A site built mostly from loops poses a mixed chemical problem. On this cupin domain-containing protein from Bacillaceae, aromatic rings, prolines and methionines lay among charged side chains and backbone polar groups. A binder had to cover the nonpolar surfaces without burying polar atoms that lacked a partner.

Target sequence: MENYEISMFRKTRDKGFAKVDFFKDGFTNGFLLNFLPKQMMPEHYHPSSQLFFHVLQGGGTFISDGKQTEIREGTIIHVHGTEKIGFVNANEDTTIYVIRCLIEE

Starting binder, a 93-residue minibinder: GSELYKEILAFLIEIVEMYAGDPELQKLAKTYKEELKNPDNFTKEELKKAIRELLSVVEKHGSGDLAELIKSALKFVENGDEEMLEQYLLAAQ

Predicted starting complex, target first:
């Protein structure tokens, strides 16, 4: 058993969002996405994966294949690797917990 | 800089190798892997050229999802400053 404290991974950067892993192996990646106000995560793909995003603090606009969804503390988003995803933070600090899993085809 | 551009190409090569069994794609990926070992400066224009070559072969292969990924990466390289490119790579890895 391993346990992690979220506070150890809630780190920000002035020049763009931060991605901080707490776990990574060949199939599963657990990380935090940390945003200062107005920072954003560019649109991208995660092929052969599924992802779960859980907003721990803050909120903003989540984008999937051009569709915009407002998310806030407590929101969970589930996406597949065929979706082009991105995020635009609002006017507060935002922390998003993410689990990424490879999907065998 | 040169290191960021090499990292982006290396990432795209890994994706191509993981999802493509096509001999032409494998040969192209191998060629660029050898080129990336060169200590010479690697420019943004060289990165764009490499991605366009990858895309051309991927489109022949018929993998629509892979082609869209490579197209998306090319757009970021063509239109983004280095900070945006670093953010793209961080997000996509």
């Amino acid at each position: 058993m391993e346990n992690y404290e979220i506070s150890m991974f809630r780190k920000t950067r002035d020049k763009g969002f931060a991605k901080v892993d707490f776990f990574k192996d060949g199939f599963t990646n657990g990380f935090l996405l940390n945003f200062l106000p107005k920072q954003m995560m560019p649109e991208h793909y995660h092929p052969s994966s599924q992802l779960f995003f859980h907003v721990l603090q803050g909120g903003g606009t989540f984008i999937s294949d051009g569709k915009q969804t407002e998310i806030r503390e407590g929101t969970i988003i589930h996406v597949h690797g065929t979706e082009k995803i991105g995020f635009v933070n609002a006017n507060e600090d935002t922390t998003i917990y993410v689990i990424r899993c490879l999907i065998e085809e | 800089g040169s290191e960021l551009y090499k990292e982006i190409l290396a990432f795209l090569i890994e994706i191509v190798e993981m999802y493509a069994g096509d001999p032409e794609l494998q040969k192209l990926a191998k060629t660029y892997k050898e080129e990336l070992k060169n200590p010479d400066n690697f420019t943004k224009e060289e990165l764009k050229k490499a991605i366009r070559e990858l895309l051309s072969v991927v489109e022949k292969h018929g993998s629509g999802d892979l082609a869209e990924l490579i197209k998306s990466a090319l757009k970021f390289v063509e239109n983004g400053d280095e900070e945006m490119l670093e953010q793209y790579l961080l997000a996509a890895q």

Every structure and outcome described here was computed, and none was measured.

At the start, the binder's helix 6 ran past the target's F17 and M40 to H46, its helix 5 met the target's P42, E43, Y45 and P47, and its helix 2 reached the target's P47 and S48. Each trial placed mutations in the best binder so far, called the working design, and was judged against it. Mutations came in groups, so their individual effects could only be inferred.

## Trial 1: F76Y/A91N

The binder's F76, in helix 5, rested on the target's P42 and E43. Its A91, in helix 6, nestled against the target's F17, M41 and H44, with backbone hydrogen bonds to H44 and H46. The variant underperformed badly in silico, yielding no reliable binding mode. Asparagine may have been too large and polar for alanine's niche.

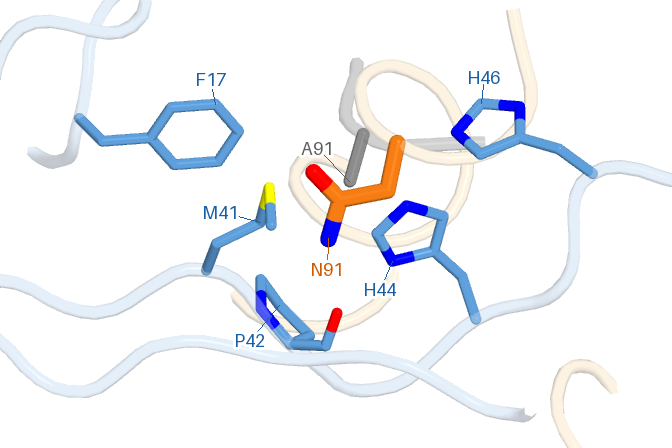
A91N overlaid on the earlier pose near the target's F17, M41, H44 and H46, with the old side chain gray, the new one orange and target residues blue. In every panel, a dashed line is a polar contact in that particular model; the text follows the consensus of the predictions, so the two can differ.

## Trial 2: V16P/L69A/F76Y

In the binder, V16 of helix 2 had no lasting contact, L69 of helix 5 lay against the target's Y45 and P47, and F76 covered the target's P42 and E43. The modelled interface improved, and this became the working design.

A69 kept leucine's partners, while Y76 stayed on P42 and hydrogen-bonded to the E43 backbone. P16 remained off the target. The binder's D65 and S72 gained the target's T82 and Y45, respectively, and its Q93 backbone bonded to the target's K19, although its Y19 left P47 and S48. The smaller alanine perhaps let helix 5 settle closer. F76Y's presence here also pointed to A91N as the earlier liability.

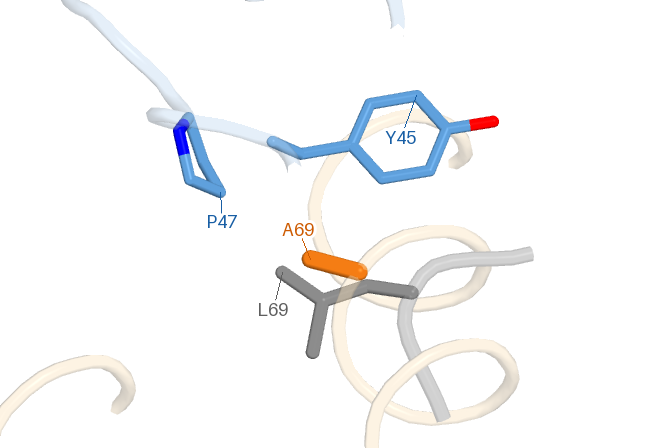
L69A beside the target's Y45 and P47.

## Trial 3: E68N/S72L

Both E68 and S72, in the binder's helix 5, touched the target's Y45. The pair was predicted to stabilize the complex and was carried forward. N68 stayed on Y45, L72 spanned the target's H44, Y45 and K84, and the binder's Q87 gained the target's G16 and F17. Leucine plausibly covered ring faces and lysine's hydrocarbon stem that serine was too short to reach.

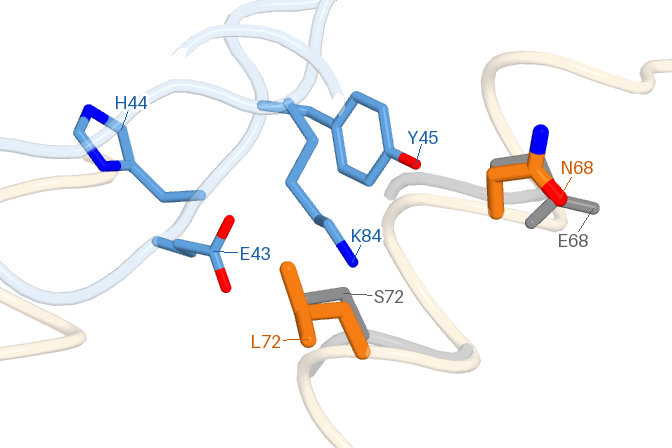
S72L and E68N near the target's H44, Y45 and K84.

## Trial 4: A69K/A92I

The binder's A69 sat against the target's Y45 and P47, and A92, in helix 6, against the target's H44. By the model, the variant was far less likely to bind. I92 retained H44, but K69 found no stable partner, and the binder's D65, N68 and L72 each lost contact with a target residue. The larger side chains probably pushed helix 5 away.

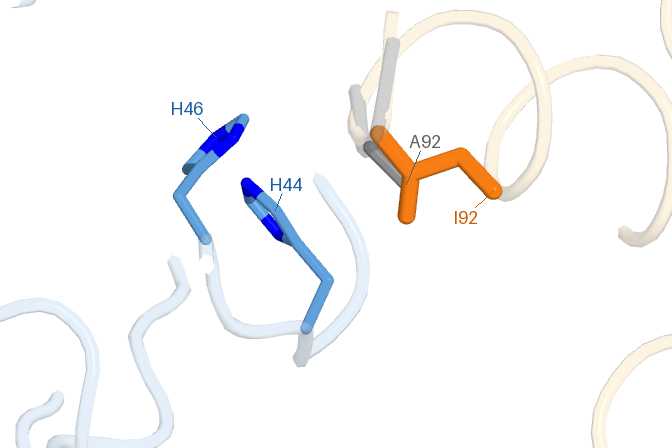
A92I with the target's H44 and H46.

## Trial 5: E83R/A92E

In the binder's helix 6, E83 grazed the target's K15 and A92 met the target's H44. These mutations were predicted to be severely damaging, and no dependable complex emerged. Arginine may have repelled K15, or glutamate may have been buried without adequate compensation for losing water.

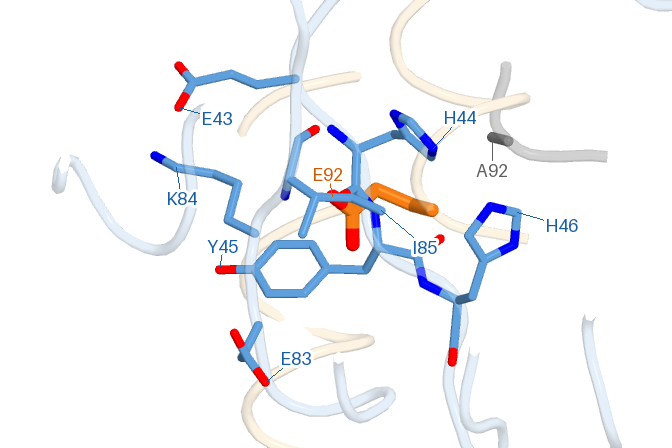
A92E overlaid on the earlier pose near the target's H44, Y45 and H46.

## Trial 6: I15Y/Q93F

The binder's loop residue I15 brushed the target's P47, while its terminal Q93 made backbone hydrogen bonds to the target's K19 and R100. The modelled interface deteriorated sharply, leaving the binder's placement uncertain. Phenylalanine has the same backbone groups as glutamine, so these contacts offered no clear explanation.

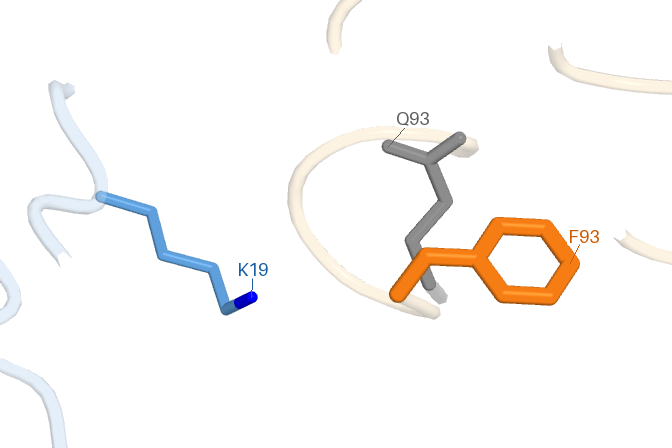
Q93F beside the target's K19.

## Trial 7: M84A/A92F

On helix 6, the binder's M84 leaned on the target's P42, and its A92 on the target's H44. The change was predicted to destabilize the complex greatly. A84 fell short of the target, and F92 met the target's Y45 and P47 instead of H44. The binder's A69 lost Y45, and its L90 lost a backbone bond to the target's K19. The new ring seemed to compete with helix 5 for space.

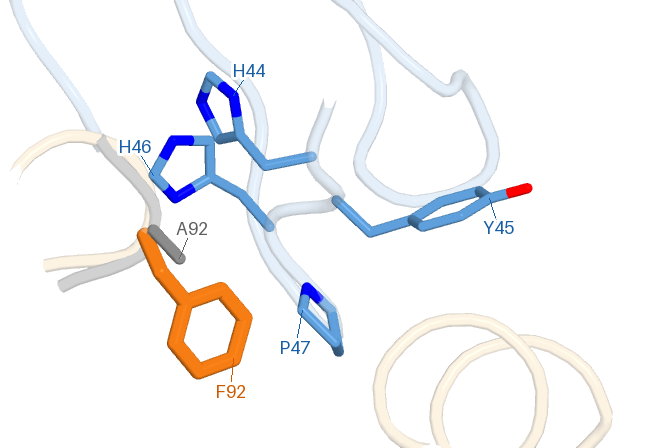
A92F among the target's H44, Y45, H46 and P47.

## Trial 8: I15M/Y88K/A91K

The binder's I15 skimmed the target's P47, Y88 of helix 6 lay on the target's H44, and A91 filled the niche by the target's F17, M41 and H44. This variant fell far behind in silico, with no trustworthy pose. Long, charged lysines likely suited neither the ring contact nor the confined niche.

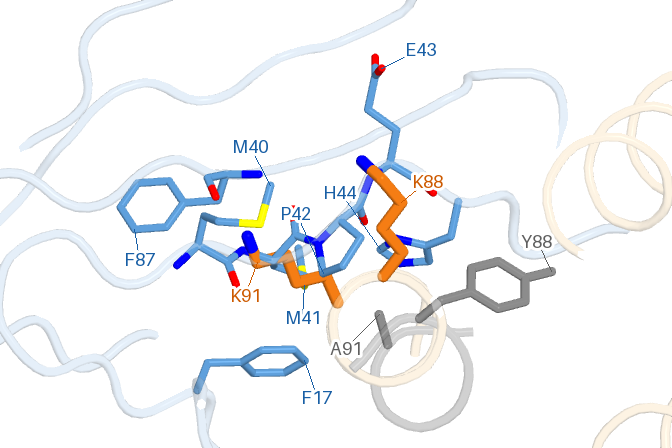
A91K and Y88K overlaid on the earlier pose near the target's F17, M41 and H44.

## Trial 9: D65H/E86Q

The binder's D65, in helix 5, touched the target's T82, and E86, in helix 6, formed a salt bridge with the target's R13. The mutations were predicted to be tolerated, without a gain, and were not kept. H65 still met T82, but Q86 lost R13 and the binder's Q87 left the target's G16 and F17. The salt bridge appeared dispensable, perhaps because water competes well for such charges.

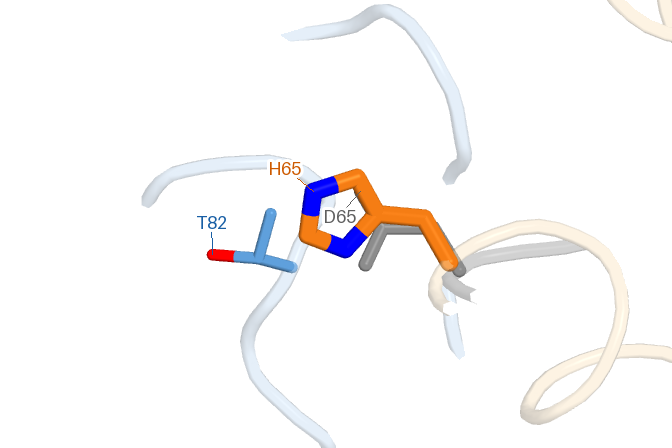
D65H beside the target's T82.

## Trial 10: Y76M/E83Q

The binder's Y76 covered the target's P42 and bonded to its E43 backbone, while the binder's E83 lightly touched the target's K15. The modelled interface deteriorated greatly. The binder moved, and although Q83 bonded to the K15 backbone, M76 held nothing and the binder's D65, N68 and A69 lost their contacts with the target's T82 or Y45. Tyrosine's ring and hydroxyl had probably anchored helix 5.

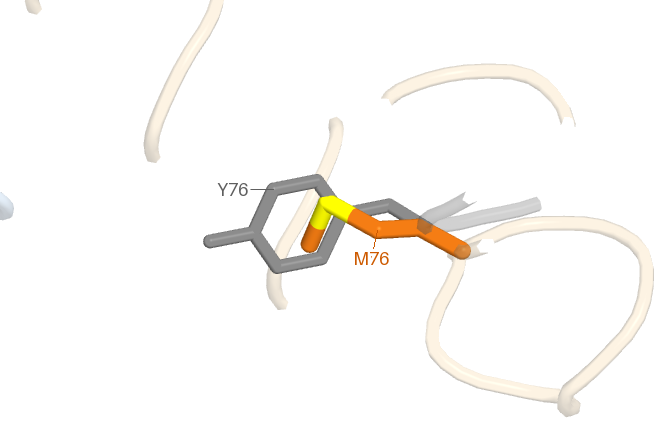
Y76M with the old binder overlaid on the new pose and no target residue close enough to draw.

## Trial 11: E17L/N68L

E17, in the binder's helix 2, just reached the target's S48, and the binder's N68 rested on the target's Y45. The variant performed about equally in silico, so the working design stood. L17 made no lasting contact and L68 kept Y45, suggesting that a medium side chain there could be polar or nonpolar.

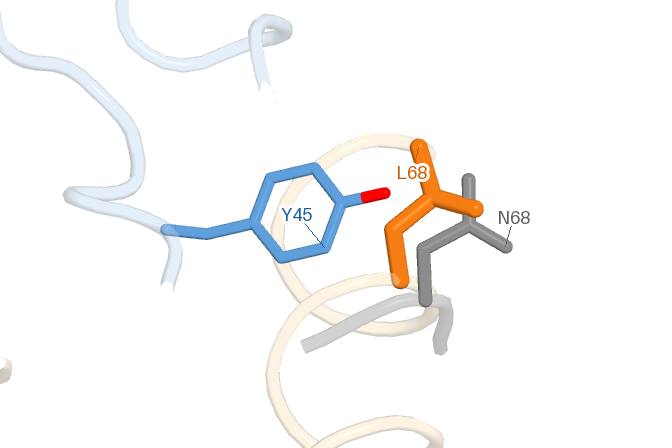
N68L against the target's Y45.

## Trial 12: Y19R/D65Q

The binder's Y19, in helix 2, no longer engaged the target, and its D65 met only the target's T82. The new variant outperformed the working design in silico and replaced it.

R19 also stayed clear of the target. Q65 reached the target's P47, G81 and T82 and hydrogen-bonded to the S48 backbone, while the binder's A69 gave up the target's Y45. Glutamine's length and amide probably let it bridge these loops in a way that neither aspartate nor histidine had, although R19 may have helped indirectly.

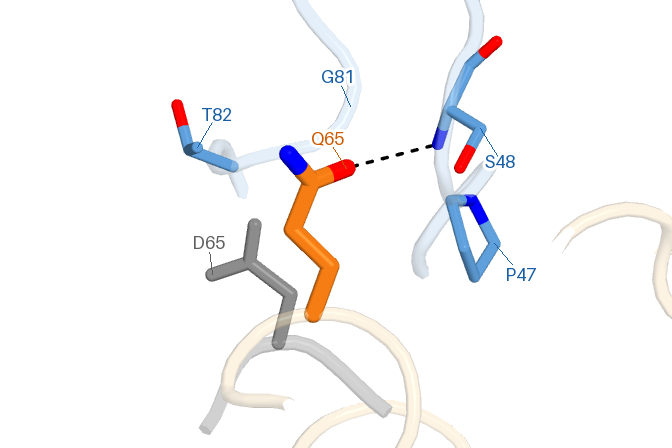
D65Q among the target's P47, S48, G81 and T82.

## Trial 13: E17A/L90I

The binder's E17 brushed the target's P47 and S48. Its L90, in helix 6, lay against the target's F17 and K19, with a backbone bond to K19. By the model, binding was about as likely as before, and neither mutation was retained. A17 still grazed S48, and I90 kept only F17. Nonpolar cover of that ring apparently sufficed.

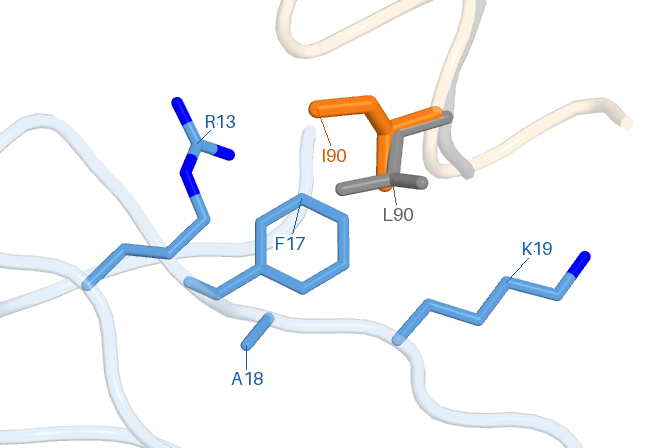
L90I near the target's F17 and K19.

## Trial 14: N68G/M84S/Q93I

The binder's N68 touched the target's Y45, its M84 touched the target's P42, and its Q93 backbone bonded to the target's K19. The combination was predicted to be highly damaging. G68 hardly reached Y45, S84 lost P42, and the I93 backbone bonded to the target's R100 instead. The binder's P16 and L72 also left the target's L102 and H44, respectively. Shortening two side chains likely stripped away useful packing.

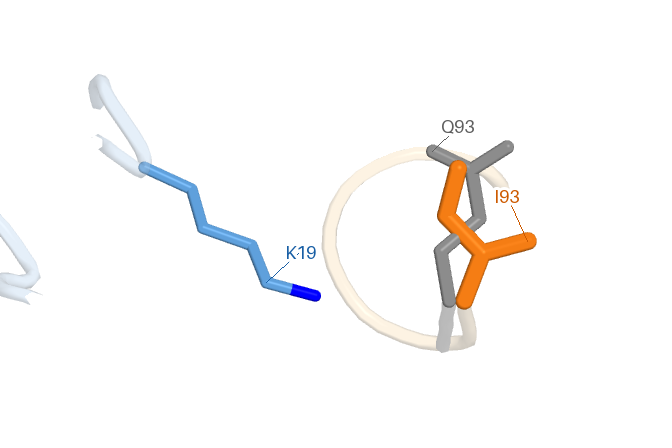
Q93I beside the target's K19.

## Trial 15: Y76R/Q93W

The binder's Y76 engaged the target's P42 and E43 backbone, and its Q93 was bonded to the target's K19. This pair made binding much less likely, by the model, which found no convincing pose. Arginine can donate hydrogen bonds but probably could not replace tyrosine's fit against proline. Tryptophan may have added to the harm.

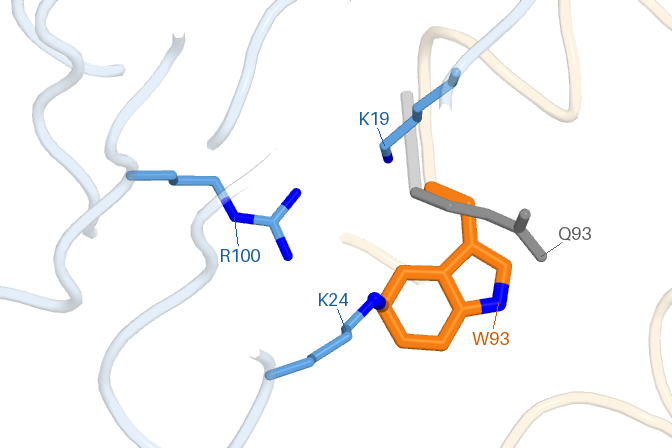
Q93W with the target's K19, K24 and R100.

## Trial 16: Y88H/A91E/A92N

The binder's Y88, A91 and A92 surrounded the target's H44, with A91 also meeting the target's F17, M41 and H46. A large destabilization was predicted, and the complex could not be modelled reliably. Enlarging both alanines with polar groups plausibly blocked the close approach of helix 6.

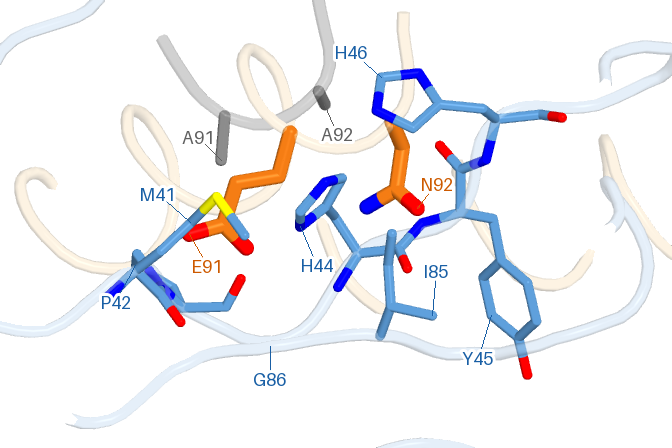
A91E and A92N overlaid on the earlier pose near the target's M41, H44 and H46.

## Trial 17: N68W/Q93W

The binder's N68 sat on the target's Y45, and its Q93 backbone held the target's K19. With both tryptophans, the design underperformed heavily in silico. W68 spread over the target's H44, Y45 and K84, but W93 only skimmed the target's K19, K24 and R100. The binder's P16 lost the target's L102, and its Q65 lost the target's G81. Broader contact at one position apparently did not offset disruption elsewhere.

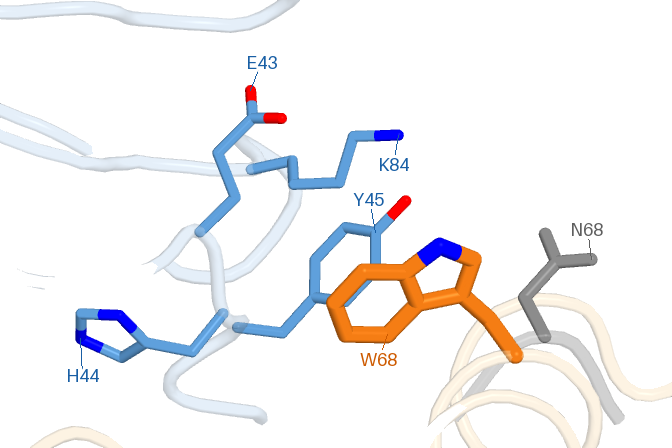
N68W by the target's H44, Y45 and K84, with the old binder overlaid on the new pose.

## Trial 18: L72Y/A91E

The binder's L72 spanned the target's H44, Y45 and K84, while its A91 occupied the niche beside the target's F17 and M41. The modelled interface deteriorated drastically, and no credible arrangement remained. Given the earlier replacements of A91, glutamate was the likelier cause, though tyrosine may also have been too bulky.

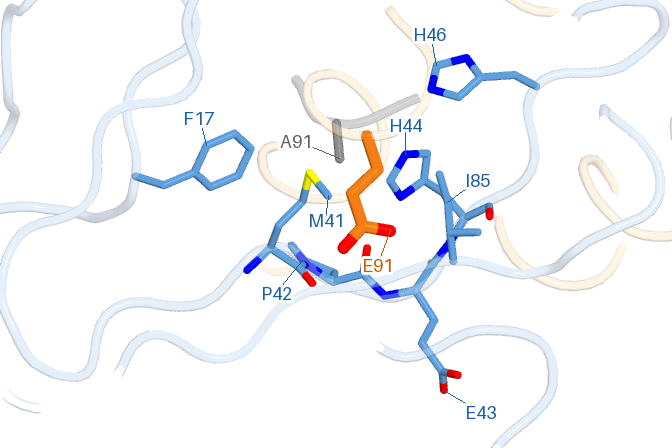
A91E overlaid on the earlier pose near the target's F17, M41, H44 and H46.

## Trial 19: E17A/A92L

The binder's E17 lay at the fringe of the target's P47 and S48, and its A92 against the target's H44. The pair was predicted to be damaging, though not severely. A17 had no lasting contact, and L92 only brushed the target's H44, Y45, H46 and R100. The binder's A69 regained Y45, but its L90 lost the bond to the target's K19 and its A91 left the target's F17. Since E17A had been tolerated earlier, leucine probably wedged helix 6 outward.

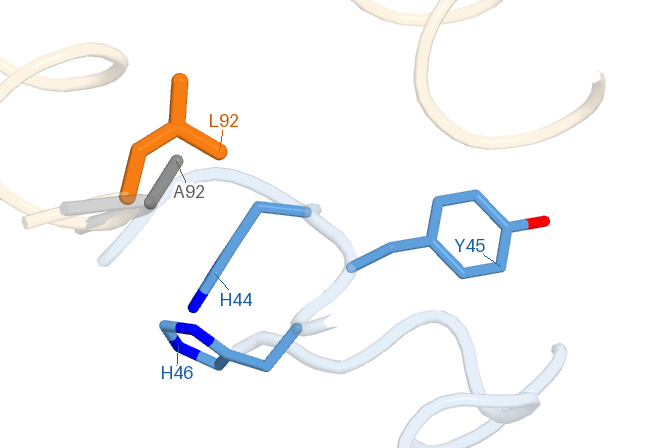
A92L near the target's H44, Y45 and H46.

## The final design and its target

The best design came from trial 12 and carried V16P/Y19R/D65Q/E68N/L69A/S72L/F76Y. It far outperformed the starting binder in silico, with a confidently predicted interface.

Final sequence: GSELYKEILAFLIEIPEMRAGDPELQKLAKTYKEELKNPDNFTKEELKKAIRELLSVVEKHGSGQLANAIKLALKYVENGDEEMLEQYLLAAQ

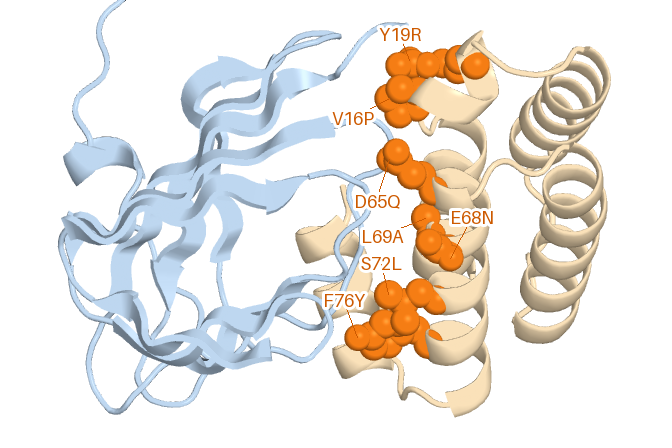
The final complex, with the target pale blue, the binder pale orange and side chains that differ from the start shown as orange spheres.

The predictions favored a binder whose helices 5 and 6 closely enclosed the target's stretch from M41 to S48. Small residues suited the closest approaches: alanine at binder positions 91 and 92, beside the target's H44, and at 69, by the target's P47. Around them, the model favored leucine at 72 across the target's H44, Y45 and K84, tyrosine at 88 on H44, methionine at 84 on the target's P42, and leucine or isoleucine at 90 on the target's F17.

The favored hydrogen bonds included tyrosine at binder position 76 to the target's E43 backbone and glutamine at 65 to the target's S48 backbone. Binder position 68 accepted asparagine or leucine, and the salt bridge to the target's R13 seemed optional.

With the caution that no mutation was tested alone, the predictions argued against enlarging or charging the binder's three close-fitting alanines, shortening its M84, removing the rings at 76 and 88, or replacing its terminal glutamine with a bulky hydrophobic residue.